# Lab notebook: a nanobody against an RCK C-terminal domain

The target is an RCK C-terminal domain-containing protein from Pedobacter, and the sequence used may be one domain of it. RCK domains are best known as regulatory parts of potassium channels and transporters.

MEKQLAKYGVPAEGIVTKLYIQRNRNSQTPYAIFTYKLNNKIWMQEVINTNSSLQVGDTLMLLCAKTDPEIFKIE

The site is mostly strand. Target residues Glu13 to Thr17 and Thr35 to Lys37 lie along it with Ile42, Gly57 and Thr59, while Gln55 and Val56 sit in a loop. It offers a greasy centre around Ile15 and Ile42, a positive charge at Lys37 and a negative one at Glu13.

Structures and outcomes here are all computed, never measured, so every binding effect described is a prediction.

The binder is a nanobody, numbered sequentially along its chain.

Starting sequence: QVQLQESGGGLVEAGGSLRLSCLGSGLIGPIDWMGWFRQAPGKEREFVASIVWESGKTNYADSVKGRFTISRDNAKNTVYLQMSSLKPEDTAVYYCAGFTEDGRLVWGQGTQVTVSS

Structure prediction before any mutation:
Amino acid sequence: MEKQLAKYGVPAEGIVTKLYIQRNRNSQTPYAIFTYKLNNKIWMQEVINTNSSLQVGDTLMLLCAKTDPEIFKIE
Amino acid sequence: QVQLQESGGGLVEAGGSLRLSCLGSGLIGPIDWMGWFRQAPGKEREFVASIVWESGKTNYADSVKGRFTISRDNAKNTVYLQMSSLKPEDTAVYYCAGFTEDGRLVWGQGTQVTVSS
């Protein structure tokens, strides 16, 4: 994954569309779902929303592998 | 130049209906994804609905499911939000967002919806 991002990474802008909390017996993990466009397709992914810092409508600056747009990291 | 423009907002009584429009032009090109968001004074922005053009897949916030319908008109490069059974809680500025052909995120200017009780 890191090698594909180093070799084929291109920028993309994601928009946060949903926040939710995954509740387990003794823990709660906040998540954010976001959407972006790459290779003329619309992609949807999720990340842990550390410290609940992401809000709906936020723009995420992404690096995505052009060869496999589901491989990403948040810059 | 304007790339996304909302229209159709206004004042309506509770229980009423409105239809919002979001017109895409310029660098936005043909719409391939569009989302409606809203923000009331003093509140966080929230997601309302979205549509993926190619698949027709729609998503709705739980608070609007069964009351709002998102749809599209390819001939006019326009996405609609049909709002029914409106409540005072739906009062907000409604924004549309979409992507340019090269994947940059763009927002409309917003249209005010006010639902009186």

In the starting model, binder Asp32 (CDR1) forms a salt bridge with target Lys37, and Trp33 covers Ile15, Thr35 and Ile42. In CDR3, Phe99 lies on Thr35, Tyr36, Lys37 and Ile42, Arg104 on Glu13, and Leu105 on Ile15 and Thr59. The backbones of Thr100 and Leu105 hydrogen-bond to Lys37 and Glu13. Framework residues Phe37, Arg45, Phe47 and Trp107 complete the contact, with Val52 (CDR2) against Ile42.

Each step is compared with the parent sequence, meaning the best design so far.

## Phe99 to Val, Glu101 to Gly, Arg104 to Lys

These three CDR3 swaps together are predicted to be strongly damaging, so the parent sequence stays. Phe99 covers four target residues; Val99 keeps only a light touch on Lys37. Lys104 likewise has a weaker hold on Glu13 than Arg104 had. Gly101 gains a backbone hydrogen bond to Lys37, but residue 100 loses its own. The likeliest reason is the small Val side chain, which cannot cover what the Phe ring did.

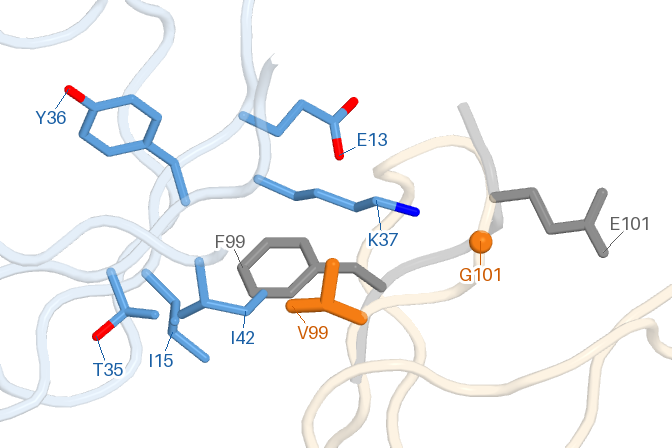
Close-up of Phe99 to Val and Glu101 to Gly, with the old side chains gray, the new ones orange and target residues Glu13, Ile15, Thr35, Tyr36, Lys37 and Ile42 blue. Throughout, dashed lines are the polar contacts of just the one model drawn; the discussion ignores those that don't recur across predictions.

## Thr100 to Ser, Arg104 to Leu

With both CDR3 swaps in place, predicted affinity falls, and the parent sequence is kept. Ser100 preserves the backbone hydrogen bond to target Lys37, and Leu104 still rests against Glu13. Arg45, in the framework, loses its packing on Gly57. One plausible reason is charge: Leu has none to offer the acidic Glu13, whereas Arg does.

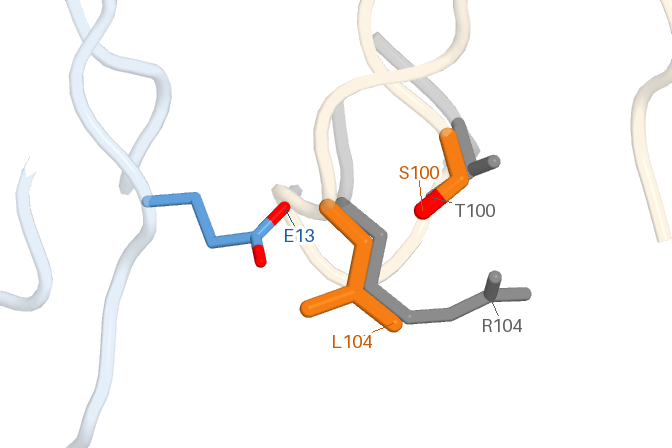
Close-up of Thr100 to Ser and Arg104 to Leu, with target residue Glu13.

## Val52 to Leu, Phe99 to Asn, Glu101 to Gln

This step, one swap in CDR2 and two in CDR3, is predicted to be strongly deleterious; nothing is carried forward. The parent's Val52 sits on target Ile42, Phe99 on its four-residue patch, and Glu101 lightly against Lys37 and Asn40. The variant's model is too uncertain to read new contacts from. Asn99 is a likely weak point, being polar and without an aromatic ring.

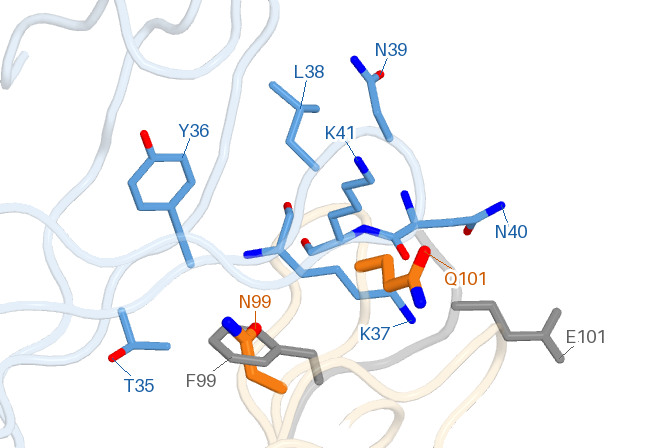
Close-up of Phe99 to Asn and Glu101 to Gln, laid onto the earlier design's pose, with target residues Thr35 to Lys41.

## Asp32 to Asn, Thr100 to Gln

Made together in CDR1 and CDR3, these swaps are predicted to be advantageous, and both enter the parent sequence. Asp32 had a salt bridge with target Lys37. Asn32 gives that up, still packs on Lys37, and adds Ile42 and a hydrogen bond to Asn40. Gln100 keeps the backbone hydrogen bond to Lys37. The neutral, polar Asn amide may suit this mixed patch better than a lone charge, though the pair was never separated.

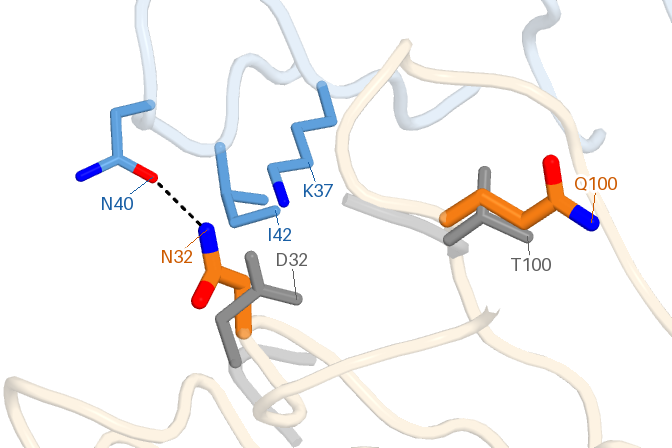
Close-up of Asp32 to Asn and Thr100 to Gln, with target residues Lys37, Asn40 and Ile42.

## Asn32 to Asp, Phe99 to Ile, Gln100 to Thr

Two of these swaps restore starting residues and the third alters Phe99; the trio is inferior by the score, and the parent sequence holds. Asp32 regains its salt bridge with target Lys37 but loses Ile42 and Asn40. Ile99 covers Thr35, Tyr36 and Ile42 but no longer Lys37. Thr100 loses its backbone hydrogen bond, Arg45 its bond to the Gly57 backbone, and Arg104 its packing on Glu13, which Leu105 now touches. Ile's lack of an aromatic ring may contribute.

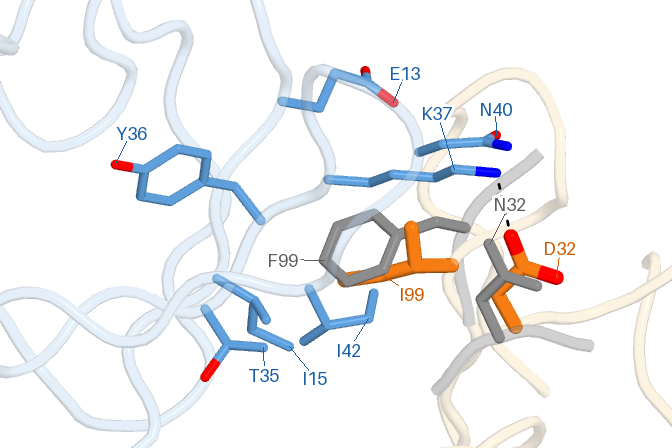
Close-up of Phe99 to Ile and Asn32 to Asp, with target residues Glu13, Ile15, Thr35, Tyr36, Lys37, Asn40 and Ile42.

## Phe99 to Trp, Leu105 to Val

This CDR3 pair is predicted to destabilize the complex badly and is dropped. In the parent, Phe99 spans Thr35 to Lys37 and Ile42, while Leu105 packs on Ile15 and Thr59 and holds Glu13 through its backbone. No reliable contacts can be read for the variant. Trp is aromatic like Phe but larger, so it may simply not fit the same space.

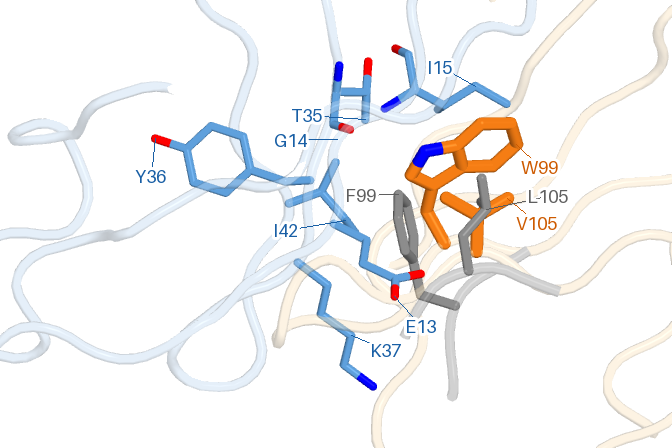
Close-up of Phe99 to Trp and Leu105 to Val, laid onto the earlier design's pose, with target residues Glu13, Gly14, Ile15, Thr35, Tyr36, Lys37 and Ile42.

## Asn32 to Arg, Phe99 to Trp, Leu105 to Lys

One CDR1 swap and two in CDR3 send predicted affinity sharply down, leaving the parent sequence unchanged. Asn32 had been against target Lys37, Ile42 and Asn40, and Leu105 against Ile15 and Thr59. The new interface is not modelled with confidence. Arg32 would bring positive charge towards positive Lys37, a probable source of repulsion.

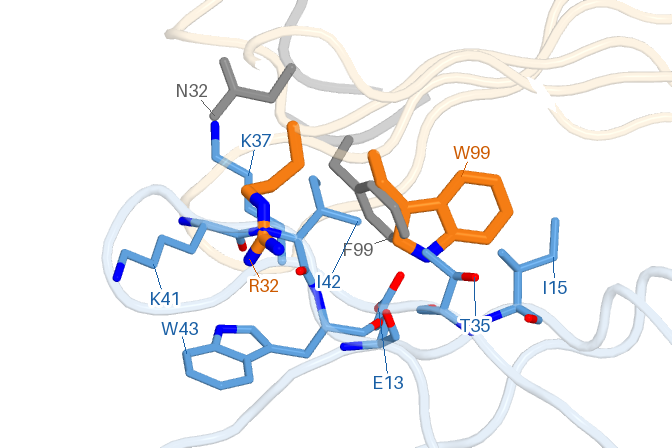
Close-up of Phe99 to Trp and Asn32 to Arg, laid onto the earlier design's pose, with target residues Glu13, Ile15, Thr35, Lys37, Lys41, Ile42 and Trp43.

## Asn32 to Asp, Phe99 to Leu, Arg104 to Gln

The combination is far inferior by the score, and none of it is retained. It touches Asn32 beside target Lys37, Phe99 on the central patch, and Arg104 on Glu13. The resulting pose is unreliable, so individual losses cannot be listed. Gln104 is neutral, which probably suits acidic Glu13 less well than Arg.

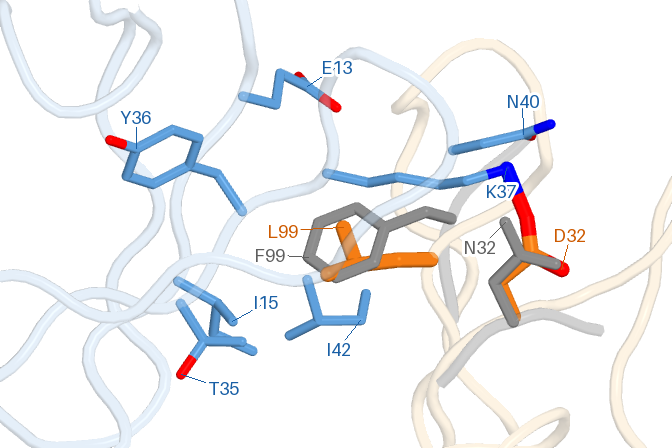
Close-up of Phe99 to Leu and Asn32 to Asp, with target residues Glu13, Ile15, Thr35, Tyr36, Lys37, Asn40 and Ile42.

## Gln100 to Arg, Leu105 to Val

Both swaps fall in CDR3, and together they are predicted to be severely damaging; the parent sequence remains. Gln100 reaches target Lys37 through its backbone, and Leu105 does the same with Glu13 while packing on Ile15 and Thr59. The model gives no dependable view of the replacements. Arg100 puts a positive side chain near Lys37, where like charges would tend to repel.

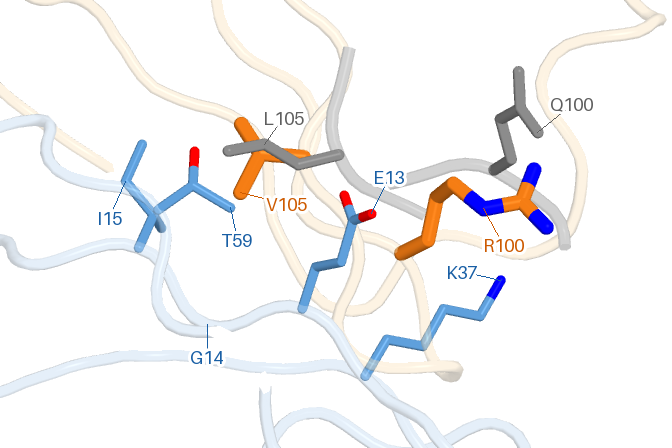
Close-up of Leu105 to Val and Gln100 to Arg, laid onto the earlier design's pose, with target residues Glu13, Gly14, Ile15, Lys37 and Thr59.

## Phe99 to Ile, Glu101 to Asp

Here two CDR3 swaps are predicted to be strongly deleterious, and they are set aside. Phe99 is the broad contact on Thr35, Tyr36, Lys37 and Ile42; Glu101 only grazes Lys37. With the variant's placement uncertain, its contacts stay unknown. Asp keeps Glu's negative charge, so the loss of the aromatic ring at position 99 is the likelier problem.

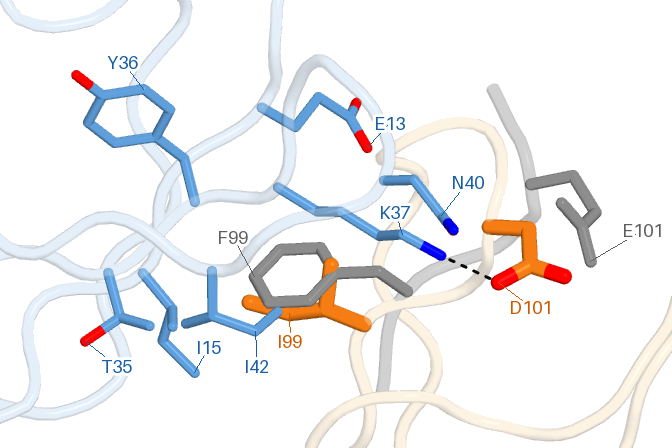
Close-up of Phe99 to Ile and Glu101 to Asp, with target residues Glu13, Ile15, Thr35, Tyr36, Lys37, Asn40 and Ile42.

## Trp33 to Tyr, Gln100 to Thr

For this CDR1 and CDR3 pair, predicted affinity drops steeply, and the parent sequence stands. Trp33 packs on target Ile15, Thr17, Thr35 and Ile42, but Tyr33 reaches only Thr35 and Ile42. Framework Phe47 also leaves Thr17. Thr100 keeps the backbone hydrogen bond to Lys37, which points to Tyr's smaller ring as the probable cause.

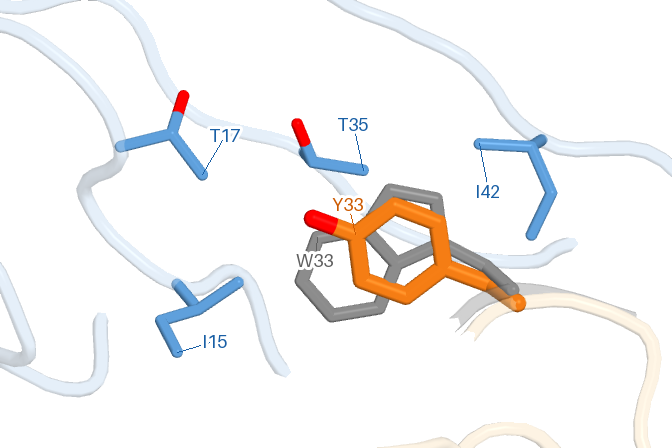
Close-up of Trp33 to Tyr, with target residues Ile15, Thr17, Thr35 and Ile42.

## Asn32 to Trp, Glu101 to Trp

Placing Trp at both positions, in CDR1 and CDR3, is predicted to be highly damaging, so neither is adopted. Trp32 packs on target Lys37, Asn40 and Ile42, though Asn32's hydrogen bond to Asn40 is gone. Trp101 even gains a backbone hydrogen bond to Lys37. These contacts do not account for so large a fall; the lost negative charge of Glu101 near Lys37 may be part of it.

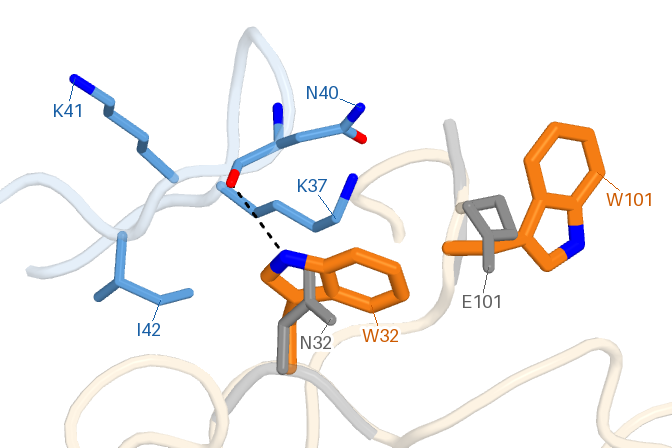
Close-up of Asn32 to Trp and Glu101 to Trp, with target residues Lys37, Asn40, Lys41 and Ile42.

## Ala97 to Pro, Phe99 to Thr, Leu105 to Asn

These CDR3 swaps are jointly predicted to destabilize the complex heavily, and the parent sequence is unchanged. Ala97 makes slight contact with target Ile15, beside the much larger contributions of Phe99 and Leu105. No trustworthy interface emerges for the variant. Thr and Asn are both more polar than the residues they replace, a likely mismatch with greasy Ile15 and Ile42.

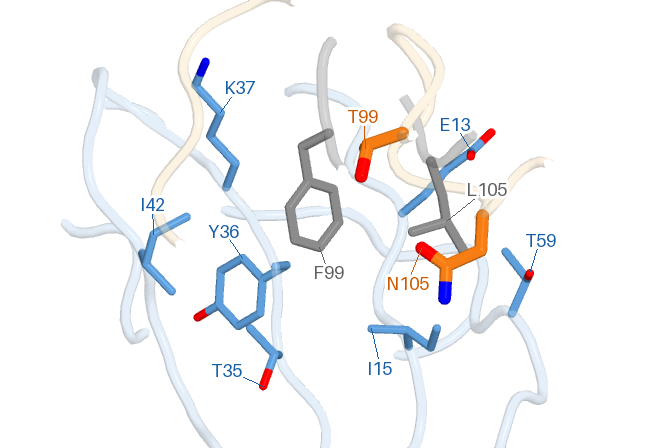
Close-up of Phe99 to Thr and Leu105 to Asn, laid onto the earlier design's pose, with target residues Glu13, Ile15, Thr35, Tyr36, Lys37, Ile42 and Thr59.

## Trp33 to Tyr, Phe99 to Asp, Leu105 to Val

With one swap in CDR1 and two in CDR3, the variant is far inferior by the score and goes no further. All three parent residues pack on the target's greasy centre: Trp33 and Phe99 share Thr35 and Ile42, and Trp33 and Leu105 share Ile15. Where the new side chains settle is unclear. Asp99 is small and charged, a poor expected match for Ile42.

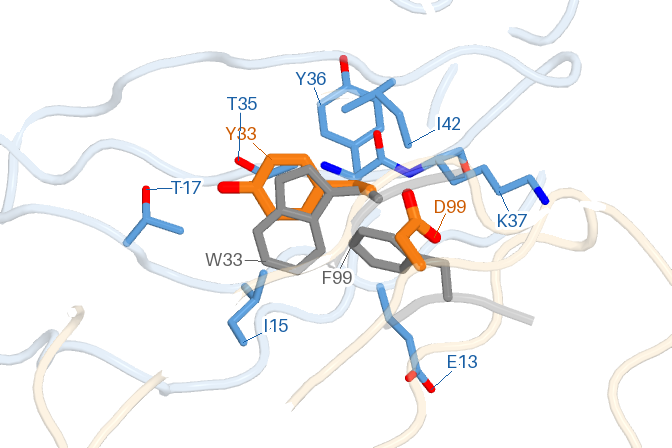
Close-up of Trp33 to Tyr and Phe99 to Asp, laid onto the earlier design's pose, with target residues Glu13, Ile15, Thr17, Thr35, Tyr36, Lys37 and Ile42.

## Phe99 to Met, Glu101 to Arg, Arg104 to Pro

This CDR3 trio is predicted to be severely deleterious, and the parent sequence carries on. Phe99 loses its ring, Glu101 its negative charge near target Lys37, and Arg104 its positive charge against Glu13. The model does not settle on a credible pose. Arg101 near Lys37 probably adds repulsion.

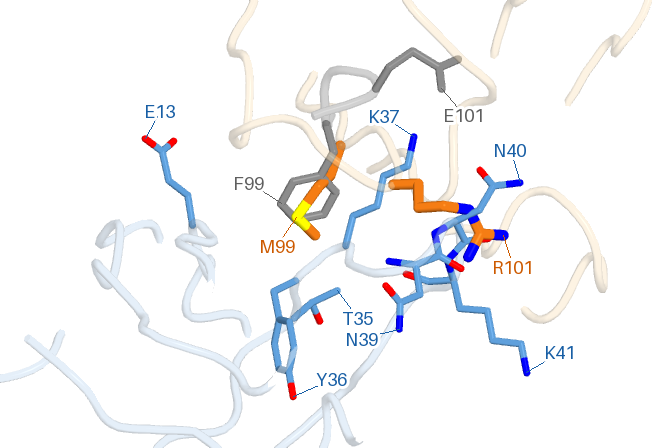
Close-up of Phe99 to Met and Glu101 to Arg, laid onto the earlier design's pose, with target residues Glu13, Thr35, Tyr36, Lys37, Asn39, Asn40 and Lys41.

## Asn32 to Asp, Phe99 to Ile, Arg104 to Asp

Taken together, these CDR1 and CDR3 swaps bring a large fall in predicted affinity; the parent sequence is kept. Asn32 and Phe99 both lean on target Lys37 and Ile42, and Arg104 rests on Glu13. Contacts in the variant cannot be assigned with confidence. Asp104 would set one negative charge against another at Glu13, a plausible penalty.

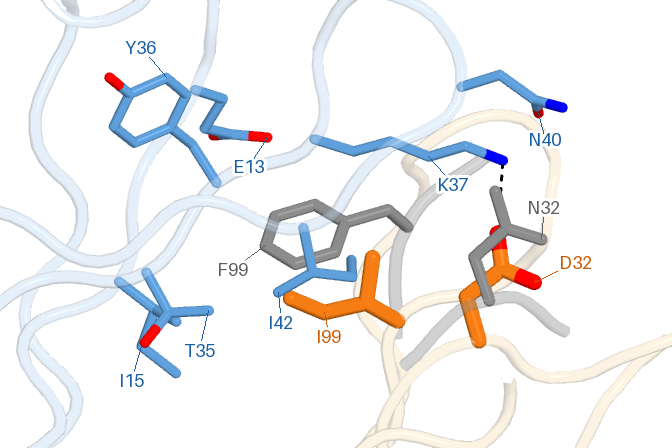
Close-up of Phe99 to Ile and Asn32 to Asp, with target residues Glu13, Ile15, Thr35, Tyr36, Lys37, Asn40 and Ile42.

## Lys57 to Glu, Gln100 to Asp, Leu105 to Val

One CDR2 swap and two in CDR3 are together predicted to be beneficial, and all three join the parent sequence. Position 57 has no steady target contact before or after, so the contacts say nothing about its role. Asp100 keeps the backbone hydrogen bond to target Lys37, and its negative charge may suit that lysine. Val105 keeps the backbone bond to Glu13 and packs on Glu13 and Ile15, letting go of Thr59.

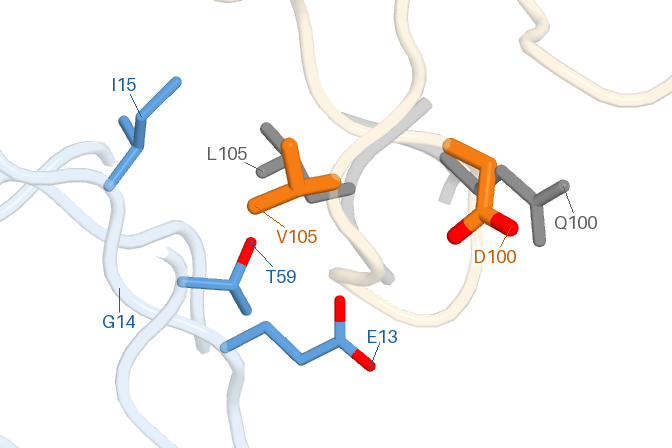
Close-up of Leu105 to Val and Gln100 to Asp, with target residues Glu13, Gly14, Ile15 and Thr59.

## The final design

The last parent sequence is the overall best, and is predicted to be far superior to the start. It carries Asp32 to Asn, Lys57 to Glu, Thr100 to Asp (by way of Gln) and Leu105 to Val.

Final sequence: QVQLQESGGGLVEAGGSLRLSCLGSGLIGPINWMGWFRQAPGKEREFVASIVWESGETNYADSVKGRFTISRDNAKNTVYLQMSSLKPEDTAVYYCAGFDEDGRVVWGQGTQVTVSS

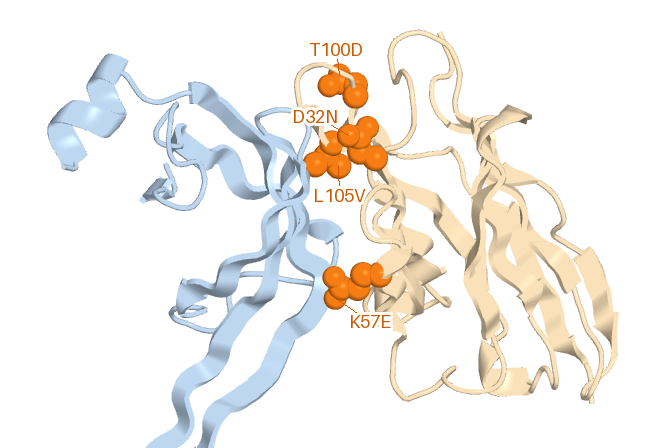
The whole final complex, target pale blue and binder pale orange, with the side chains that differ from the start shown as orange spheres.

## What this target wants from a binder

The predictions favor a large aromatic centre. Phe99 covers target Ile15, Thr35, Tyr36, Lys37 and Ile42, and every step that replaces it, whether with aliphatic, polar, acidic or larger aromatic residues, scores worse. Other swaps always came along, so its own share is unproven. Trp33 looks similarly valuable: both steps with Tyr there fail, one of them beside only a mild change at position 100.

Around Lys37, they favor neutral Asn at 32 and a neutral or acidic residue at 100, where the backbone makes the hydrogen bond. Positive side chains at 32, 100 or 101 appear only in failing steps and are best avoided. Glu101 is worth keeping, though its direct contact is slight.

At Glu13, Arg104 is the favored partner; Lys, Leu, Gln, Pro and Asp all appear in losing combinations. Position 105 wants a modest greasy side chain on Ile15. Val fails in three combinations yet belongs to the best design, so its neighbours matter, while Lys and Asn appear only in failures.

Val52 and the framework contacts Phe37, Arg45, Phe47 and Trp107 persist in the final model. Val52 was changed only once, within a failing trio, and those framework residues never, so keeping them is prudent rather than tested.